Designing a nanobody against bacterial DNA topoisomerase I

The target, a bacterial DNA topoisomerase I sequence that may represent a single domain: MIKMGRYGKFMACSNFPDCRNTKAIVKSIGVTCPKCKEGEVVERKSKKNRIFYGCSKYPECDFISWDKPIGRDCPKCDHFLVENKKGKTTQVVCSNCDYKEEAQK

The starting nanobody, 122 residues long: QVQLQESGGGLVQAGGSLRLSCAASGNTSSILDVGWYRQAPGKERELVAGIDGRGDEDYADSVKGRFTISRDNAKNTVYLQMNSLKPEDTAVYYCAVEMPSPYYPPPYTEYWGQGTQVTVSS

A model of the two together, with the target as the first chain:
């Protein structure tokens, strides 16, 4: 069943806390994992409450990105593209090389 | 899944410097944050400095301006440069990393090194 904890919502067995089998509830961003191509990219928070993005199939797939993947690959090097916010504008940049493009506002 | 090895500790006179190293091995691709902690005899372990994947640095007030955390991603190694050392900096220094956890709560897992002794004589 779904419970609210100190770190957000989580799924727990029905006799929690006697049973400690739990799983975090995470938000998909609607993008296929760039590493495994099977899972989805999900938004998570670190211990310091900073947002990062991981694969829904963690720990089997250990994909991590601090920038938000957009679901497209770089035309120069085939690595995944991410959002990069600068002030009021959002750029799309490659996670590996110096390719970038202007995103719509 | 991650092993940490601290090095660089030792005995140093007050006012001196040391550089601690924390080398990570194993499954290091999911490391979210690396921190240096210390524990003096009879005291609780405290955060000294930390650095996350974006490069954001945190420092305890007692070490600001004297200690600098840095990292070399190619070597999976994090450094703590300790300058202007004082006798109160004497402690065992530990490296720790944060990784995501599929289990909740908490939504993270921490791995710790075995520690390296730093002793600052007057």
């Amino acid at each position: 069943m779904i419970k609210m904890g100190r770190y957000g919502k989580f799924m727990a067995c029905s006799n929690f806390p006697d049973c400690r089998n739990t799983k975090a509830i995470v938000k998909s961003i609607g993008v296929t994992c760039p590493k495994c191509k099977e899972g989805e990219v999900v938004e998570r928070k670190s211990k310091k409450n900073r947002i990062f993005y991981g694969c829904s199939k963690y720990p089997e797939c250990d994909f991590i990105s601090w920038d938000k993947p957009i679901g497209r690959d770089c035309p120069k090097c085939d690595h995944f593209l991410v959002e990069n916010k600068k002030g009021k504008t959002t750029q799309v940049v490659c996670s590996n090389c110096d390719y970038k493009e202007e995103a719509q506002k | 899944q991650v092993q940490l090895q601290e090095s660089g500790g030792g005995l140093v006179q007050a006012g001196g410097s040391l550089r601690l190293s924390c080398a990570a091995s194993g499954n290091t691709s999911s490391i979210l944050d690396v921190g240096w902690y210390r524990q003096a005899p009879g005291k609780e372990r405290e955060l000294v400095a930390g650095i996350d994947g974006r490069g954001d640095e945190d420092y305890a007030d007692s070490v600001k301006g004297r200690f600098t955390i840095s990292r070399d991603n190619a070597k999976n190694t994090v450094y703590l440069q300790m300058n202007s050392l004082k006798p109160e900096d004497t402690a065992v220094y530990y490296c720790a990393v944060e990784m995501p956890s599929p289990y909740y709560p908490p939504p993270y897992t921490e791995y710790w090194g075995q520690g390296t002794q730093v002793t600052v004589s007057s």

Both chains are numbered sequentially, without an antibody numbering scheme. All structures and changes in binding here are computed, not measured.

The site combines strands and loops, with basic and aromatic side chains close together. At the start, the binder's CDR1 lays L32 against target F52, I64 and W66 and pairs D33 with target K48. CDR2 pairs D52 and D58 with target R50, and R54 with target D67. The proline-rich CDR3 stretches across target Y58, R44, K47, Y7 and F10. Each variant is made from the best design so far, which I call the baseline.

1. Compared with the baseline, the binder carrying N27→M, D52→Y and Y108→K shows a large predicted loss of affinity. No reliable pose emerges, so we can reason only from the old contacts. Binder N27 only grazes the target, but D52 forms a salt bridge with target R50 and Y108 packs against target Y7 and K47. Removing that acid and placing a lysine beside K47 could both be costly.

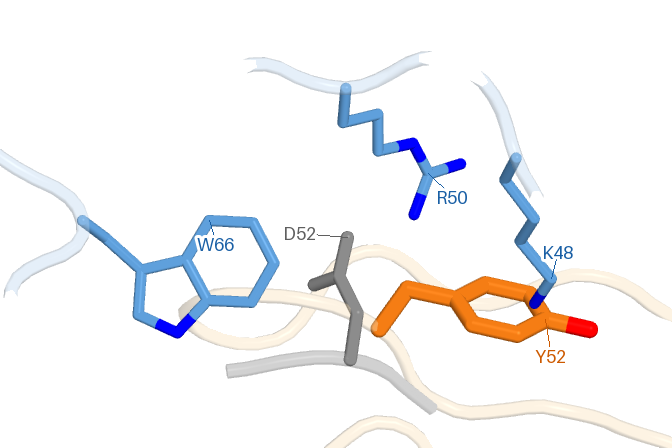
D52→Y overlaid on the baseline pose near target K48, R50 and W66, with the old side chain gray, the new one orange and target residues blue. The close-ups each come from a single predicted structure, whose polar contacts are dashed; only those that persist from model to model count as bonds in the text.

2. If P105→Y and Y108→W are introduced, predicted binding stays about the same. In CDR3, P105 rests on target F10 and T22, whereas the tyrosine only brushes T22. W108 retains the packing on target Y7 and K47, as one might expect when one aromatic replaces another. Binder D52 packs less against target R50. The baseline stands.

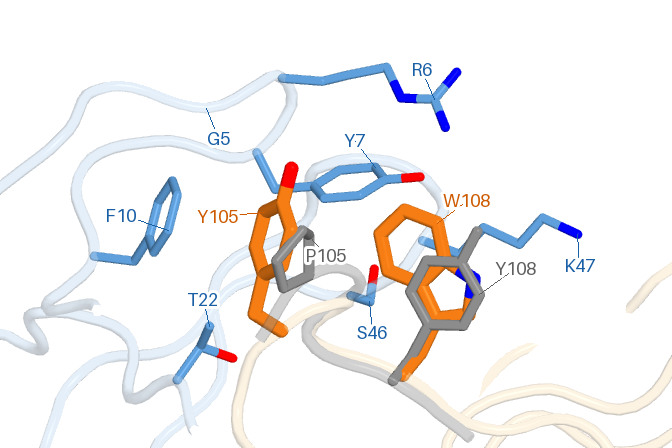
P105→Y and Y108→W with target Y7, F10, T22 and K47.

3. What P107→G and Y108→W do to predicted binding is leave it much as it is. G107 keeps the backbone hydrogen bond to target R44, which needs no side chain, but both positions lose their packing on target Y7. The pose shifts, bringing binder P106 onto target V26 and breaking the salt bridge from binder D58 to target R50. The interface seems able to absorb this rearrangement, and the baseline is unchanged.

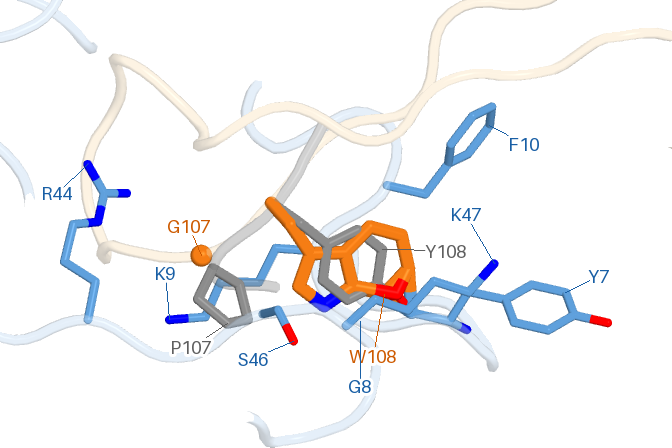
P107→G and Y108→W near target Y7, R44 and K47, with the old binder overlaid on the new pose.

4. The binder bearing P100→M, Y104→I and P107→H is predicted to underperform the baseline by a wide margin. It has no dependable pose. In the baseline, P100 sits against target F52 and Y58, Y104 spreads over target Y7, F10, K23 and A24, and P107 touches Y7. Replacing both prolines may loosen CDR3 just as its aromatic packing is disturbed, though the individual costs cannot be separated.

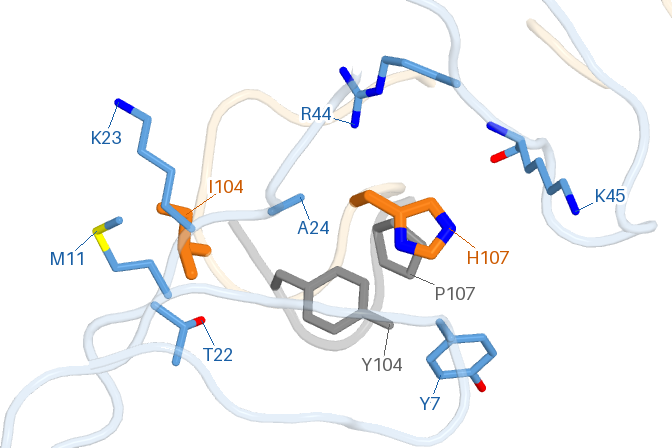
Y104→I and P107→H overlaid on the baseline pose near target Y7, K23, A24 and R44.

5. Relative to the baseline, the binder carrying M99→K and P105→Y gains predicted affinity. The contacts hardly explain it. M99 has no steady partner, K99 just reaches target Y58, and Y105 again only brushes target T22. Binder S30 takes over from L32 against target I64, while Y108 leaves target Y7. Since P105→Y was part of neutral variant 2, I suspect the lysine, but it is never tested alone. Both substitutions enter the baseline.

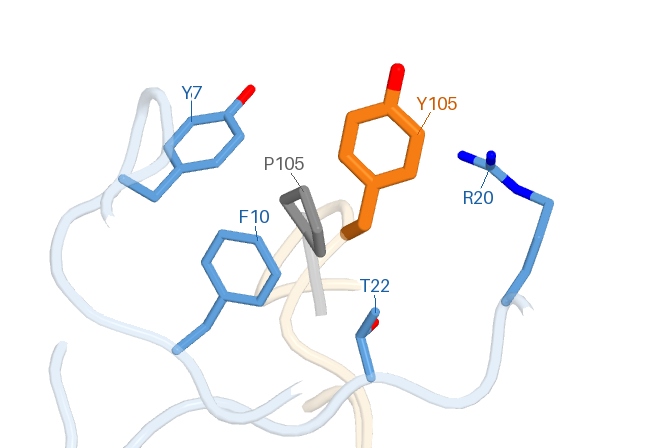
P105→Y with target Y7, F10, R20 and T22.

6. If P107→G and Y108→W are made on this new baseline, the predicted result is essentially no change. G107 keeps the backbone bond to target R44, and the larger ring of W108 covers target S46 as well as K47. Binder P106 and position 107 both lose contact with target Y7, perhaps cancelling that gain. The pair is not kept.

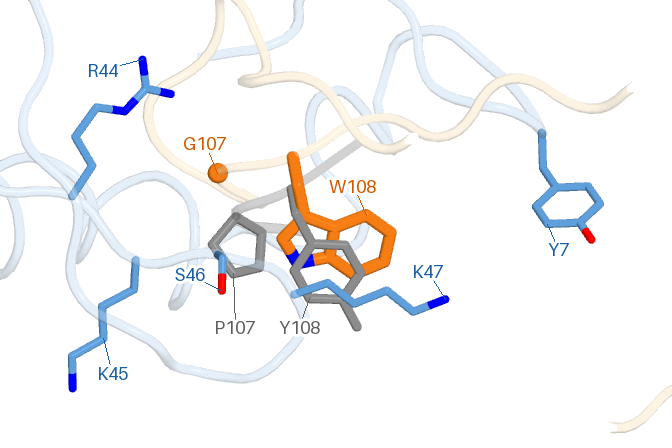
P107→G and Y108→W with target Y7, R44, S46 and K47.

7. The effect of D33→I, G53→N and Y108→R is to weaken predicted binding sharply. The complex cannot be modelled with confidence. Isoleucine cannot reproduce the salt bridge from binder D33 to target K48, and asparagine adds bulk where G53 lies near target W66. As in variant 1, a positive charge replaces the ring beside target K47, so repulsion is a plausible contributor.

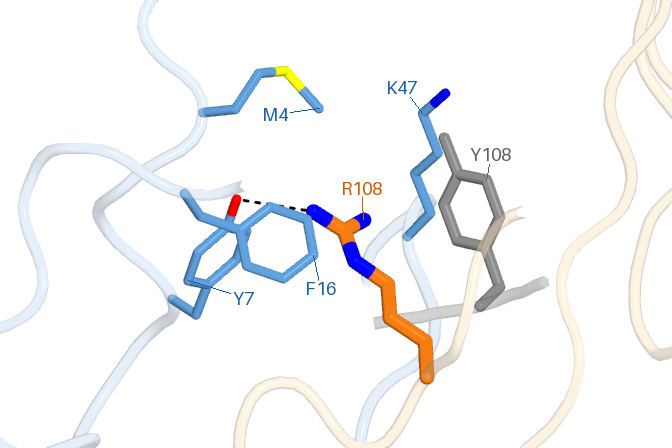
Y108→R with target M4, Y7, F16 and K47.

8. The binder bearing P100→G and Y105→M is predicted to fall far below the baseline. No convincing pose is found. Y105 makes little contact to begin with, so suspicion falls on P100, which packs against target F52 and Y58 and hydrogen-bonds to Y58 through its backbone. Glycine removes both the ring and its restraint on the loop.

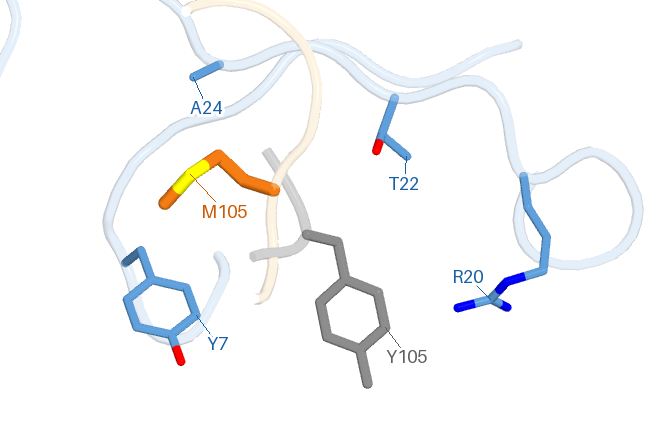
Y105→M overlaid on the baseline pose near target Y7, R20, T22 and A24.

9. Against the baseline, the binder carrying P100→I and E110→S shows a large drop in predicted affinity. The pose is again uncertain. Serine gives up the salt bridge from binder E110 to target K47. Isoleucine keeps position 100 hydrophobic, but lacks the ring that fits against target F52 and Y58. Methionine, glycine and isoleucine have now all fared badly here, always alongside other substitutions, which suggests a need for proline's shape.

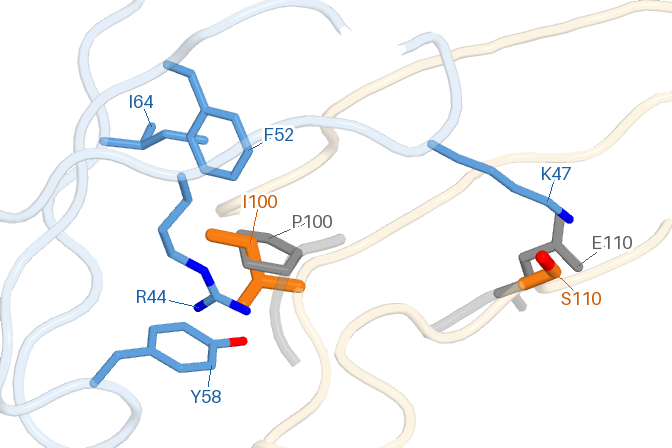
P100→I and E110→S with target K47, F52, Y58 and I64.

10. If R54→H and S101→E are introduced, binding is predicted to suffer. In CDR2, H54 still packs on target W66 and hydrogen-bonds to target D67, but loses arginine's bond to the W66 backbone, probably for lack of reach. E101 preserves the backbone bond to target R44 without adding a salt bridge. New CDR3 contacts with target P59, T22 and Y7 apparently do not compensate.

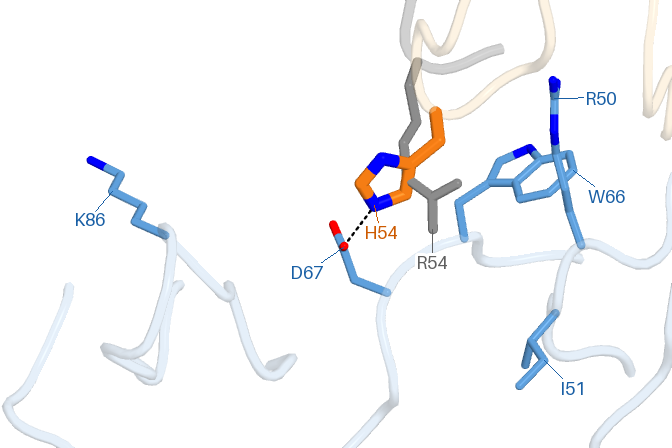
R54→H with target R50, W66 and D67.

11. What G53→R, Y104→R and P107→T do to predicted binding is weaken it. R53 gains packing on target I64 and W66, and T107 leaves target Y7 but adds a hydrogen bond to the backbone of target K45. However, R104 abandons the tyrosine's packing on target K23 and A24. The pose shifts, and binder R54 loses its bond to the W66 backbone and approaches target R50. Extra positive charge may sit poorly on this basic surface.

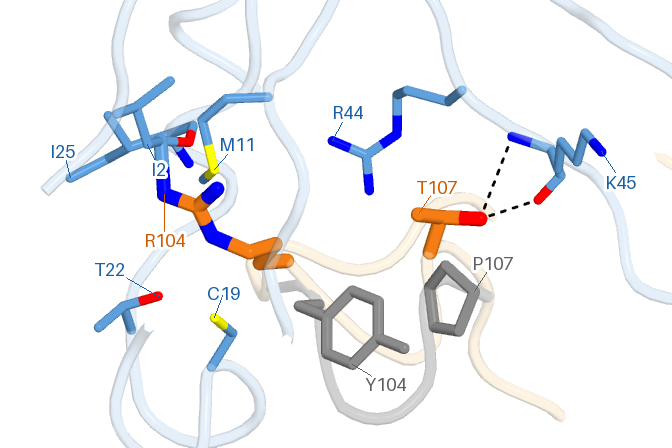
Y104→R and P107→T with target T22, I25, R44 and K45.

12. The binder bearing S29→K and R54→D is predicted to underperform the baseline. In CDR1, K29 loses serine's hydrogen bond to target D62 and lies near a like charge, target K35. D54 and binder D56 both form salt bridges with target R50, but the bond to the target W66 backbone is gone again. Adding ion pairs is evidently not enough, perhaps because exposed ones repay little of the cost of shedding water.

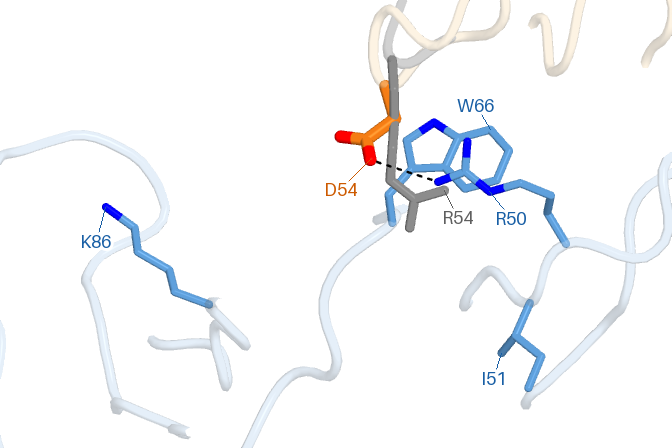
R54→D with target R50, I51 and W66.

13. Compared with the baseline, the binder carrying I31→L and E110→V loses predicted affinity. Position 31 only skims target I64 with either side chain. V110 gives up glutamate's salt bridge and packing with target K47, and binder P106 comes off target Y7. The lost charge is an obvious candidate, but a change in how residue 31 supports CDR1 is also possible.

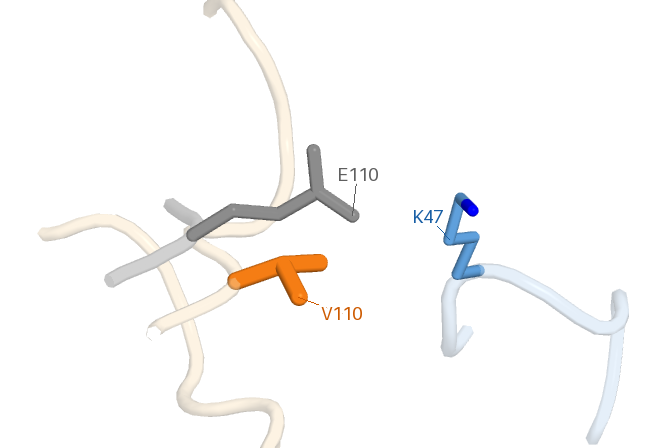
E110→V beside target K47.

14. If I31→M and Y104→L are introduced, the prediction is weaker binding. M31 remains marginal to target I64. L104 makes only glancing contact with target T22 and K23, where the tyrosine packed on K23 and A24, and binder P106 again leaves target Y7. Every replacement of Y104 has accompanied a loss, consistent with a preference for a broad ring, although I31 is a shared suspect with variant 13.

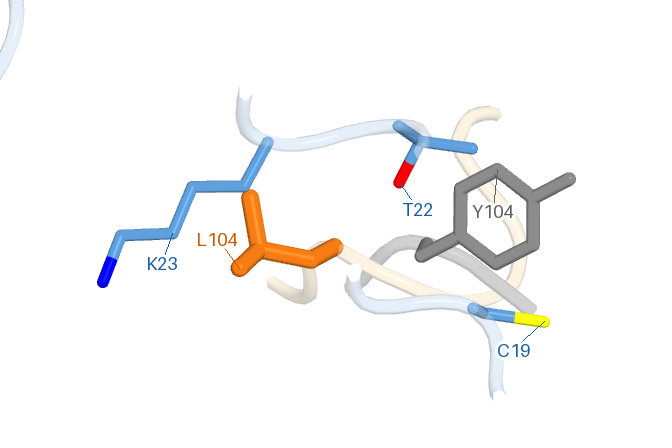
Y104→L near target C19, T22 and K23, with the old binder overlaid on the new pose.

15. Together, P106→E, P107→G and Y108→W strengthen predicted binding. The pose shifts: positions 106 and 107 leave target Y7, G107 loses its bond to target R44, and W108 packs on target Y7, G8 and K47. Binder Y104 now hydrogen-bonds to R44 through its backbone, Y105 packs on target V26, and Y103 reaches target M4. Variant 6 differs only in retaining P106, so P106→E makes the difference in this background. Since the glutamate barely meets target K9 and M11, it probably acts by letting the loop resettle. All three substitutions are carried forward.

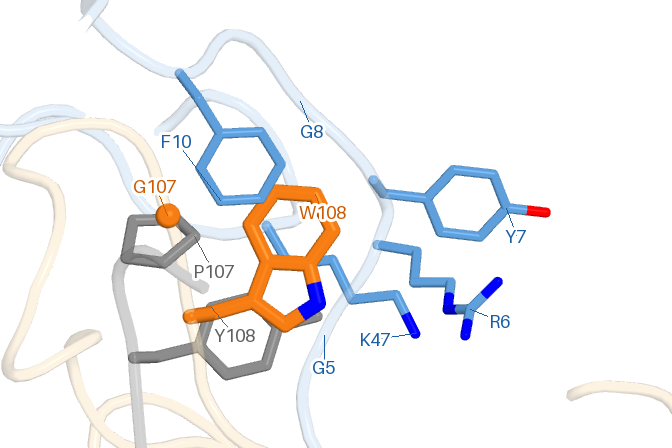
P107→G and Y108→W with target R6, Y7, G8 and K47.

16. The binder bearing D52→Y, R54→F and W108→V is predicted to do far worse than the baseline. Y52 and F54 still pack against the target, but the salt bridges to target R50 and D67 disappear, as does the bond from position 54 to the W66 backbone. V108 reaches target S46 alone, leaving Y7, G8 and K47. In the shifted pose, binder D33 also loses target K48. Nonpolar contact seems a poor replacement for this charge network.

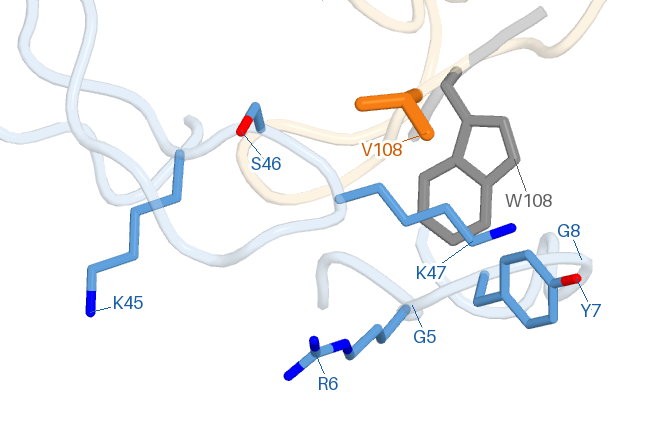
W108→V with target Y7, G8, S46 and K47.

17. Relative to the baseline, the binder carrying S30→A and E110→M shows a gain in predicted affinity. A30 trades serine's bond to the target D62 backbone and its packing on target I64 for packing on target Y58. The pose shifts, and binder L32 reaches target S46. M110 hardly touches target K47, so that salt bridge is dispensable here, which cautions against blaming its loss alone for variants 9 and 13. A better seating of CDR1 may explain the gain, but neither substitution is isolated. Both are kept.

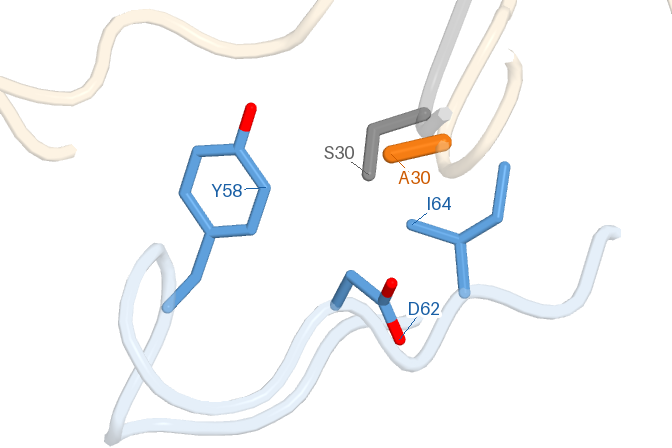
S30→A with target Y58, D62 and I64.

Variant 17 is the best design overall, carrying S30→A, M99→K, P105→Y, P106→E, P107→G, Y108→W and E110→M. It is predicted to bind far better than the starting nanobody, with moderate confidence in the modelled interface.

Its sequence: QVQLQESGGGLVQAGGSLRLSCAASGNTSAILDVGWYRQAPGKERELVAGIDGRGDEDYADSVKGRFTISRDNAKNTVYLQMNSLKPEDTAVYYCAVEKPSPYYYEGWTMYWGQGTQVTVSS

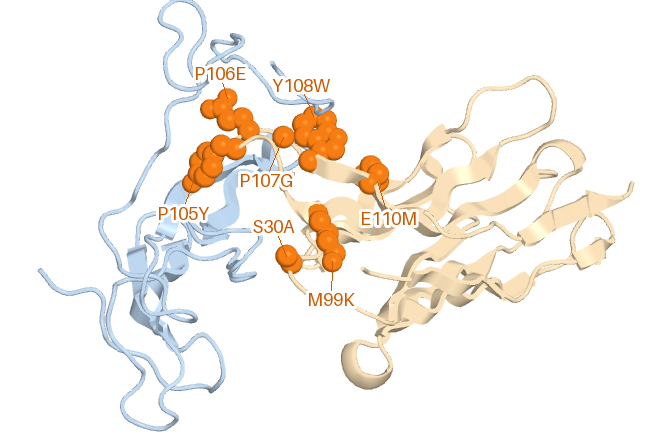
The whole final complex, with the target pale blue, the binder pale orange and side chains that differ from the start as orange spheres.

The predictions favor a binder that covers the target's aromatic patch and complements the surrounding charges, though most positions were tested only in combination. Binder P100 packs against target F52 and Y58, with hydrophobic L32 on F52 and W66 and a small A30 on Y58. Acids at binder 33 and 52 meet target K48 and R50, S29 bonds to target D62, and the long, basic R54 engages target W66 and D67.

In CDR3, the predictions favor tyrosines at 104 and 105, whose backbones join that of S101 in bonding to target R44, and a large aromatic at 108 against target R6, Y7 and K47. Glutamate and glycine are preferred to the prolines at 106 and 107 when combined with W108, and position 110 need not be acidic. The changes to avoid are replacing P100, stripping the charges from 33, 52 or 54, giving up the ring at 104, and putting a small or positive side chain at 108.